The starting design is an 81-residue minibinder that lays its first and third helices against a largely helical face of a DUF5667 domain-containing protein from Katanobacteria.

Target: MLTWDEGSELIPYSTFKDSLRKSMELDENEQPSAIAEAYVKFTRDLREQIPEDNPKRAKAELDEREAQALADYLESRRKPPSKLDDKTLTALSNSLTTISAFLETVDGKMPKTLSILHLDVNMQIMKNEEADY

Starting binder: ERKKREKKRRRKRELLKLLRRLKEILEDNEEDDDELREIYEEFKELLKLAKDDNDDDDDFIIDIFLSFFRFFRLFFRPFLR

Predicted starting complex, target first:
């Protein structure tokens, strides 16, 4: 799921990992915003390295939009996941899944509020998809 | 086809139960190793059933499991990093 081409994108990856390590040194209440901002910067850095005509560009642009959606959500009134549209739910789920994978690589711990959000978002996605089975 | 759809629905329902149990553990700040082991074993069973049916759901189950890997680390030592 989190595969990357180590030969072409190493700097943004190491920068994001360092940002996550620094975020773990903050008070737990400050960590969600710091992590989300670091992830927005990471996805932006990756997108900026990809020429507009490269087939990987569309996914990089999507990843950046999804990262921004998480950051925006955390700065908002944080509607419960049952009131979020499917696009927003997917964006939050994808962003948190990716962040969780990177936190594992640096022996970091996802803040409790983000872990709960991730569970709630995934459960809501599953509930919304029940009619599709 | 009907049996396959019913199996997918059952797996989804069981996965929802596991996520609710994990959420309760997080909200109560109680990481009980026995309960976490039960959740881990049930995740493994759900993944096995999804793979046996060649179901696209196995990627979603894997993603959820990895997202919460820190809760299962002690039971999953060969993959610990």
């Amino acid at each position: 799921m989190l595969t990357w081409d180590e030969g072409s994108e190493l700097i943004p990856y190491s920068t994001f990992k360092d940002s996550l390590r620094k975020s773990m040194e903050l008070d737990e209440n400050e960590q969600p915003s710091a992590i989300a901002e670091a992830y927005v910067k990471f996805t932006r850095d990756l997108r900026e390295q990809i020429p507009e005509d490269n087939p990987k560009r569309a996914k990089a642009e999507l990843d950046e939009r999804e990262a921004q959606a998480l950051a925006d959500y955390l700065e908002s009134r944080r509607k419960p996941p049952s009131k979020l549209d499917d696009k927003t739910l997917t964006a939050l789920s994808n962003s948190l899944t990716t962040i969780s994978a990177f936190l594992e690589t640096v022996d970091g711990k996802m803040p409790k509020t983000l872990s709960i959000l991730h569970l709630d978002v995934n459960m809501q996605i599953m509930k919304n998809e029940e009619a599709d089975y | 086809e009907r049996k396959k759809r019913e199996k997918k629905r059952r797996r989804k329902r069981e996965l929802l139960k596991l996520l609710r149990r994990l959420k309760e553990i997080l909200e109560d700040n109680e990481e009980d190793d026995d309960e976490l082991r039960e959740i881990y074993e049930e995740f493994k069973e759900l993944l096995k059933l999804a793979k046996d049916d060649n179901d696209d759901d196995d990627d979603f189950i894997i993603d959820i499991f990895l997202s919460f890997f820190r809760f299962f680390r002690l039971f999953f030592r060969p993959f610990l990093r």

Every structure and outcome here is a computed estimate, and none has been measured.

Binder helix 1 rests Leu15, Leu16, Leu19, Leu22 and Leu26 along a hydrophobic strip formed by target Ile116, Leu119, Met123 and Met126. Helix 3 adds Phe60 and Phe68, and salt bridges line the rim. Residues numbered above 81 always belong to the target, and replacements always to the binder. Each mutant is compared with the parent sequence, the best design so far.

Q: Leu19 sits against target Leu119 and Met123, while Ile64 grazes Asn122 and Met126. Is L19Y+I64L likely to strengthen binding?

A: No, it probably weakens it greatly. The mutant cannot be placed reliably on the target, so its contacts are unknown. Tyrosine may be too bulky for the strip, though either replacement could be responsible.

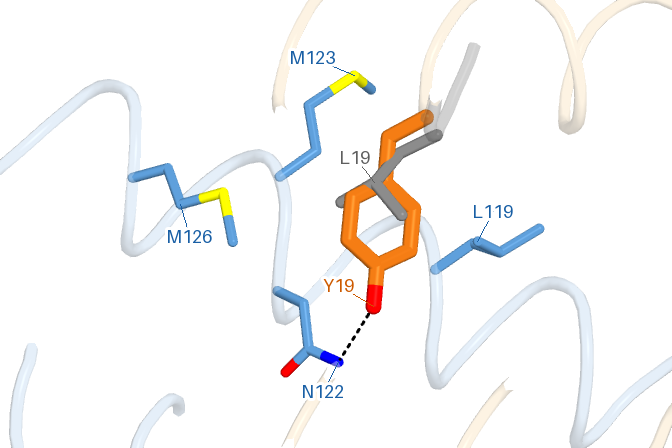
L19Y beside target Leu119, Asn122, Met123 and Met126, with the old side chain gray, the new one orange and target residues blue. Dashes in these pictures mark polar contacts in a single prediction; the text counts only contacts that most of the models share.

Q: Neither Asp63 nor Arg77, both on helix 3, holds a steady contact. Would D63V+R77H be a gain or a loss for binding?

A: A predicted gain, and this becomes the parent sequence. Val63 rests on target Thr97 and Ile64 settles against Asn122, while His77 stays free. Valine plausibly suits threonine's methyl group better than a carboxylate does, although the two replacements are not tested separately.

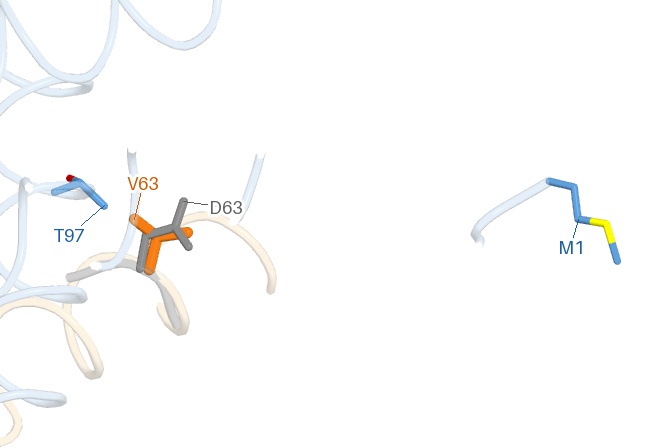
D63V with target Met1 and Thr97.

Q: Phe68 lies on target His118 and Leu119, while Arg70 leans on Lys109 and has a backbone hydrogen bond with Glu104. Does F68A+R70E bind more tightly than the parent sequence?

A: No, it is predicted to bind far less tightly. Ala68 loses the ring's contacts, and Glu70 hydrogen-bonds to Ser100. Elsewhere, Leu19 leaves Leu119, Val63 leaves Thr97, Ser67 switches from Ser100 to Asn122, and Ile64 gains Met126. Removing the ring probably hollows the interface, and the charge reversal may add to the cost.

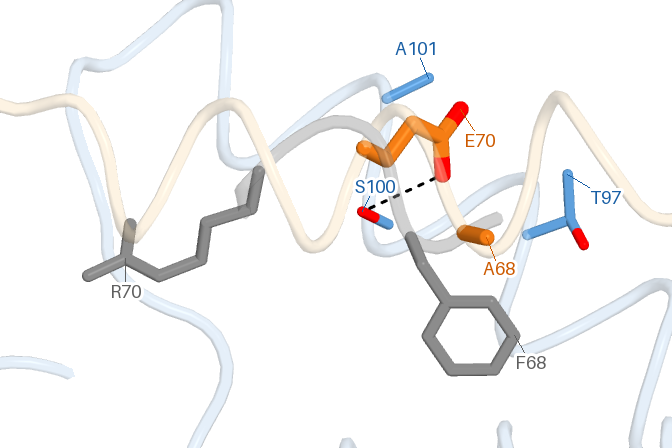
F68A+R70E near target Thr97, Ser100 and Ala101, with the old binder laid onto the new pose.

Q: Glu27 has a backbone hydrogen bond with target Lys112, and Phe60 covers Met126. True or false: E27F+F60V would boost affinity.

A: False; predicted affinity drops sharply. No dependable bound arrangement emerges, so contacts cannot explain it. Losing an acid near lysine and losing a ring beside methionine are both possible causes.

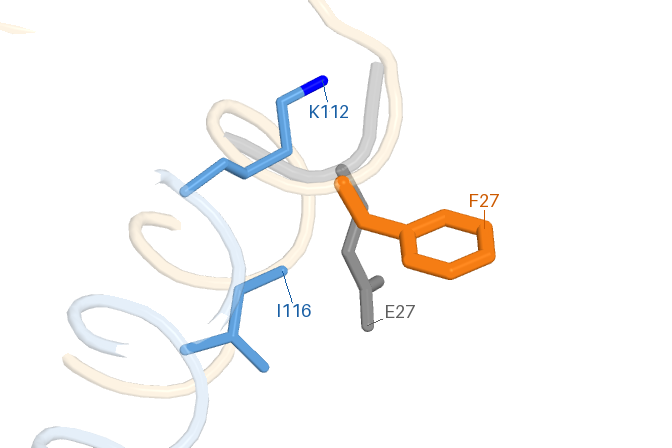
E27F with target Lys112 and Ile116.

Q: Arg20 skims target Met123. Leu26 touches Ser115 and Ile116 and has a backbone hydrogen bond with Lys112. Is R20E+L26I likely to strengthen binding?

A: Yes, likely, and both replacements are carried forward. Glu20 lies against Met123, Ile26 keeps Ser115 and Ile116, and Glu27 gains Ile116, although positions 26 and 29 lose their hydrogen bonds to Lys112. Closer packing may help, as may removing a positive charge that starts out near target Lys127.

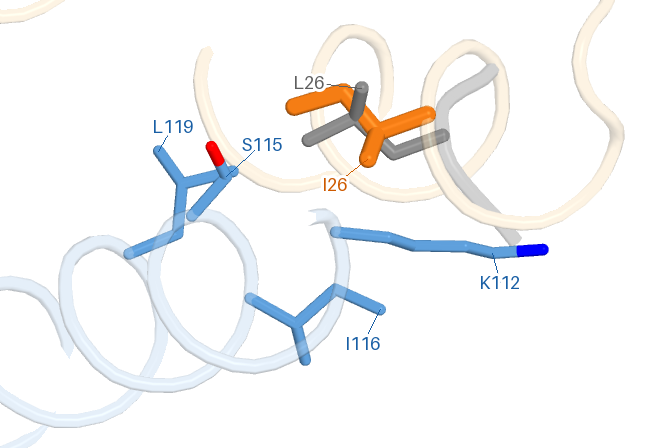
L26I with target Lys112, Ser115, Ile116 and Leu119.

Q: Leu16 spans target Met123, Met126 and Lys127, while Asn29, in a loop, now only brushes Lys112. Would L16I+N29D be a gain or a loss?

A: A computed gain, giving a new parent sequence. Ile16 keeps the same three partners, and Asp29 forms a salt bridge with Lys112. That charge pair is the visible candidate, but isoleucine's shape could also contribute.

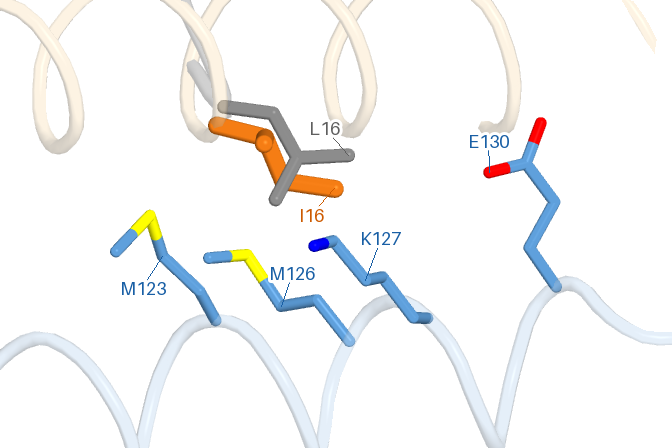
L16I with target Met123, Met126, Lys127 and Glu130.

Q: Leu15 touches target Met126, and Ile16 meets Met123, Met126 and Lys127. Does L15I+I16L bind more tightly than the parent sequence?

A: No, less tightly in the prediction. Both positions keep their partners, and Ile64 even gains Asn122, so the contacts do not explain the loss. Where each side chain branches may matter against these methionines.

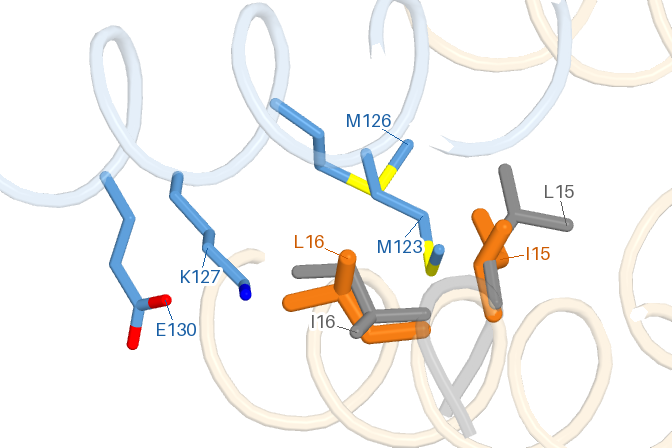
L15I+I16L with target Met123, Met126, Lys127 and Glu130.

Q: Phe76 and Leu80, toward the end of helix 3, have no lasting contact with the target. True or false: F76Y+L80N would boost affinity.

A: False; modelled affinity stays about level, and the parent sequence stands. Neither new residue engages the target, which probably explains why the added polarity matters so little.

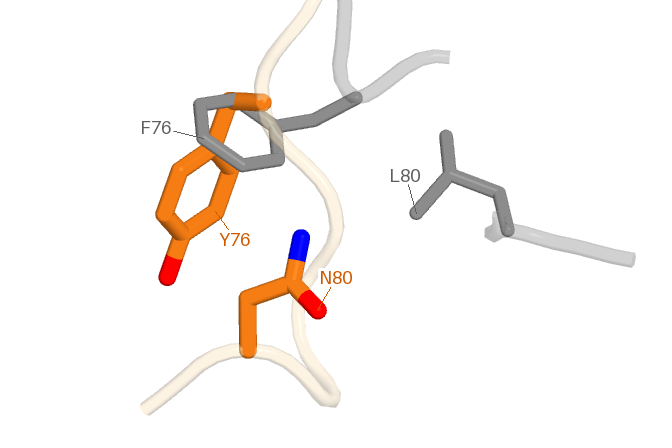
F76Y+L80N, with no target residue near enough to draw.

Q: Leu19 rests on target Leu119 and Met123, while Pro78 lies outside the interface. Is L19M+P78I likely to strengthen binding?

A: No, it is probably neutral, and is not kept. Met19 retains both partners and reaches Asn122 and Met126 too, while Ile78 remains free. Flexible methionine seems to fit the strip, but touching more residues need not mean holding them better.

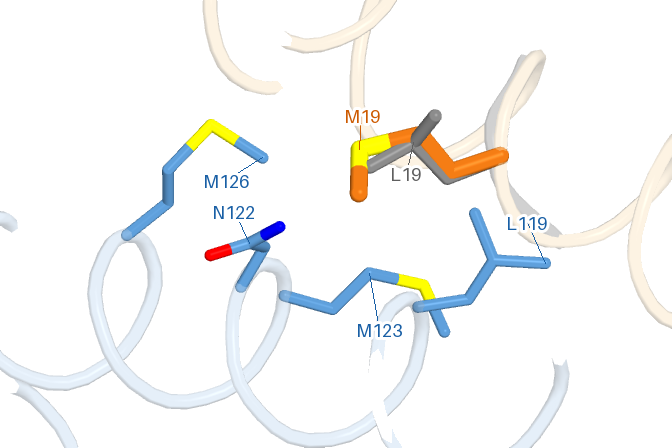
L19M with target Leu119, Asn122, Met123 and Met126.

Q: Leu66 has no regular partner, and Arg73 forms a salt bridge with target Glu104. Would L66R+R73Q be a gain or a loss?

A: A predicted loss. Gln73 lets go of the target, Arg66 only grazes Glu104, and Ile26 slips off Ser115. An arginine placed elsewhere on the helix apparently cannot stand in for the lost bridge.

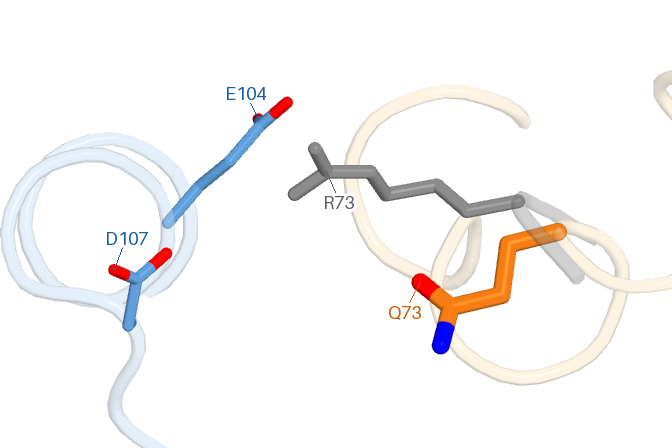
R73Q with target Glu104 and Asp107.

Q: Arg9 pairs with target Asp132, as Arg73 does with Glu104. Does R9T+R73L bind more tightly than the parent sequence?

A: No, it is expected to bind less tightly. Thr9 touches Glu130 and Arg5 picks up Tyr133, but Leu73 finds no partner. The new packing probably fails to repay the broken salt bridges, whose separate costs are unknown.

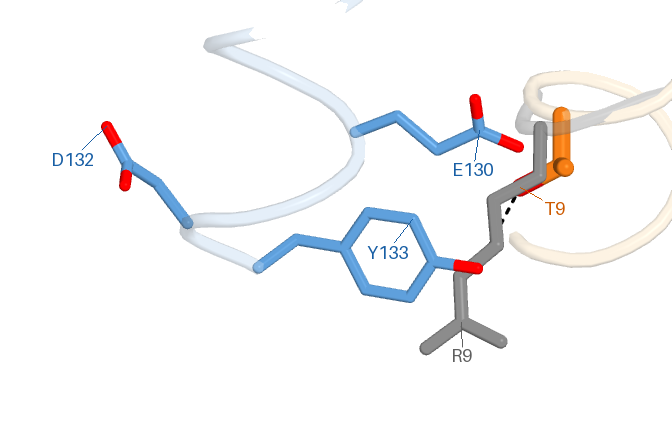
R9T with target Glu130, Asp132 and Tyr133.

Q: Arg5 makes no steady contact in the parent sequence, and Phe68 presses on target His118 and Leu119. True or false: R5K+F68W would boost affinity.

A: False; computed affinity falls a long way. Trp68 keeps the same partners and Lys5 just reaches Tyr133, so the contacts offer no clear cause. The larger indole may fit poorly in a space that suits phenylalanine.

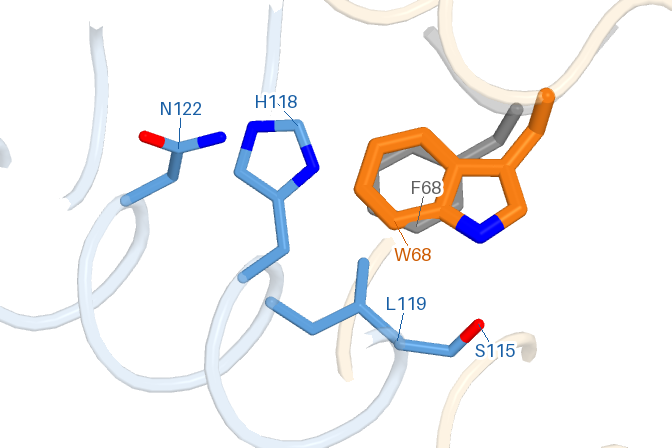
F68W with target Ser115, His118, Leu119 and Asn122.

Q: Lys51, on helix 2, is outside the interface, and Arg70 now hydrogen-bonds to target Ser115. Is K51E+R70S likely to strengthen binding?

A: No, it probably weakens it. Ser70 has a backbone hydrogen bond with Glu104, but neither it nor Ile26 holds Ser115, and Glu51 stays unengaged. Serine may lack the necessary reach, though the binder's lower net charge could also count.

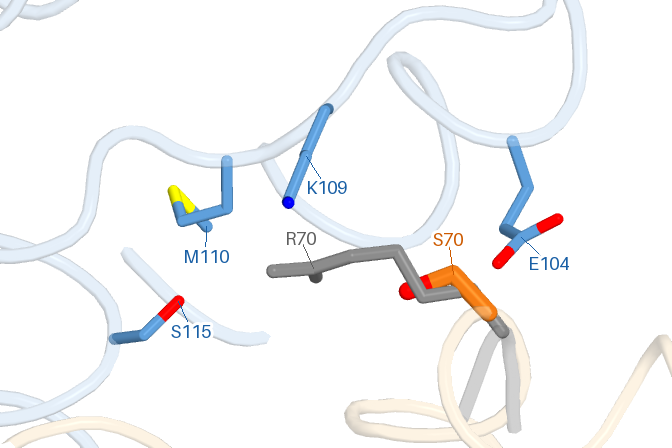
R70S with target Glu104, Lys109, Met110 and Ser115.

Q: Ser67 has a backbone hydrogen bond with target Ser100, and Arg73 bridges to Glu104. Would S67Y+R73Y be a gain or a loss?

A: A large predicted loss. The binder shifts, with Tyr67 on Asn122 and Tyr73 touching Glu104 without a charge pair. Phe68 comes away from both His118 and Leu119, suggesting that the added bulk levers helix 3 out of place.

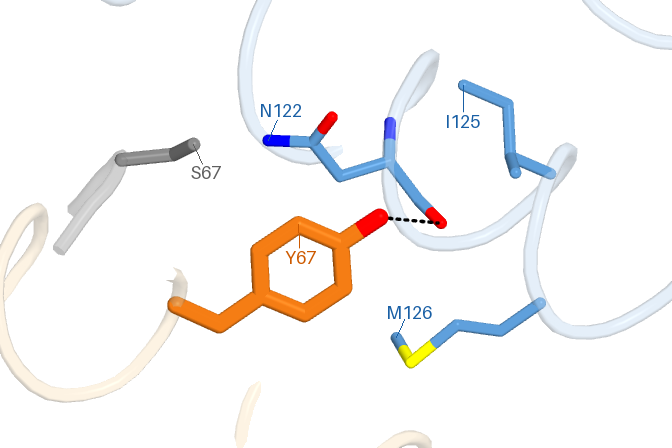
S67Y near target Asn122, Ile125 and Met126, with the old binder laid onto the new pose.

Q: Phe60 lies against target Met126, while Ile64 only skims Asn122 and Met126. Does F60Y+I64Y bind more tightly than the parent sequence?

A: No, about as tightly by prediction, so neither replacement is kept. Tyr60 holds Met126, and Tyr64 settles onto Asn122 and Met126. Glu20 gains a salt bridge with Lys127 and Arg70 a hydrogen bond to Ser100, while Ile26 loses Ser115. This patch seems to accommodate the rings without rewarding them.

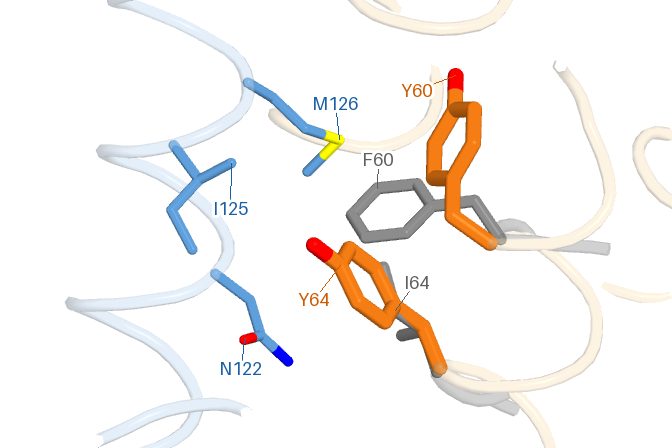
F60Y+I64Y with target Asn122, Ile125 and Met126.

Q: Ser67 and Arg70 tie helix 3 to target Ser100 and Ser115, respectively. True or false: S67G+R70L would boost affinity.

A: False; expected affinity goes down steeply. Neither new residue holds the target, the binder moves, Phe60 leaves Met126 and Phe68 leaves His118. Glycine may loosen the helix, and leucine's side chain cannot hydrogen-bond, so either could unseat the rings.

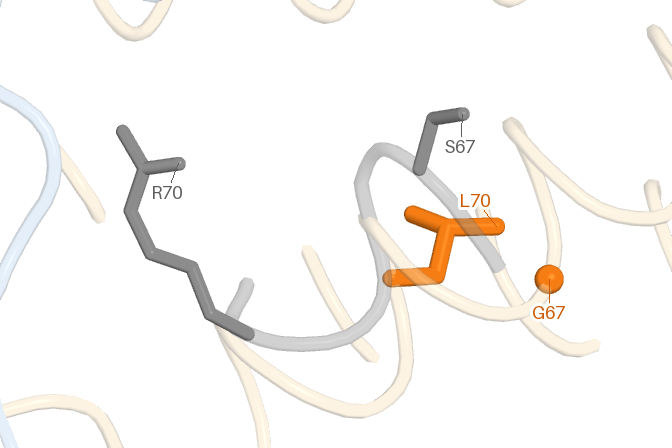
S67G+R70L with the old binder laid onto the new pose and no target residue near enough to draw.

Q: Ile16 reaches target Met123, Met126 and Lys127, and Ile64 brushes Asn122 and Met126. Is I16V+I64Y likely to strengthen binding?

A: No, it probably weakens it greatly. Val16 keeps the methionines but loses Lys127. Tyr64 lies on Asn122 and Met126, and the surrounding changes match those in the neutral F60Y+I64Y mutant. Suspicion therefore falls on the shorter valine, although Tyr64 may behave differently without Tyr60.

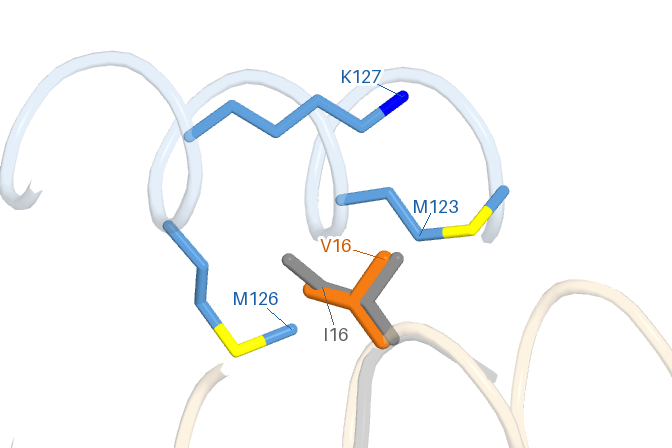
I16V with target Met123, Met126 and Lys127.

The best design overall carries L16I+R20E+L26I+N29D+D63V+R77H. Its interface is modelled with confidence, and it is predicted to bind far better than the starting design.

Final binder: ERKKREKKRRRKRELIKLLERLKEIIEDDEEDDDELREIYEEFKELLKLAKDDNDDDDDFIIVIFLSFFRFFRLFFHPFLR

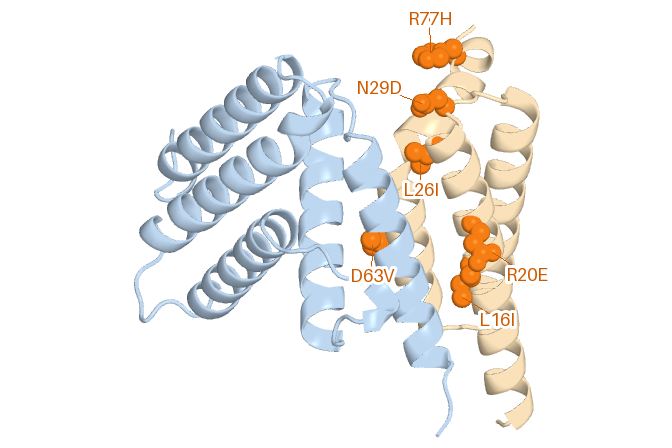
The final complex, with the target pale blue, the binder pale orange and side chains that differ from the start as orange spheres.

The predictions favor a binder that covers the target's hydrophobic strip with closely fitted aliphatic side chains: Leu15, Ile16, leucine or methionine at 19, Leu22 and Ile26. On helix 3 they favor phenylalanine at 68 against His118 and Leu119, an aromatic ring at 60 against Met126, valine at 63 by Thr97, and a small serine at 67. Around that core they favor complementary charges, with Arg9, Lys12, Arg13, Lys23 and Arg73 facing target Asp132, Glu129, Glu130, Asp120 and Glu104, respectively. Asp29 pairs with Lys112, Glu20 sits near Lys127, and Arg70 supplies a long polar reach to Ser115.

Because the replacements come in pairs, each single preference is an inference. With that caution, the predictions argue against shrinking or enlarging Phe68, putting valine at 16 or 60, placing tyrosine at 19 or 67, using glycine at 67, and giving up the arginines at 70 and 73.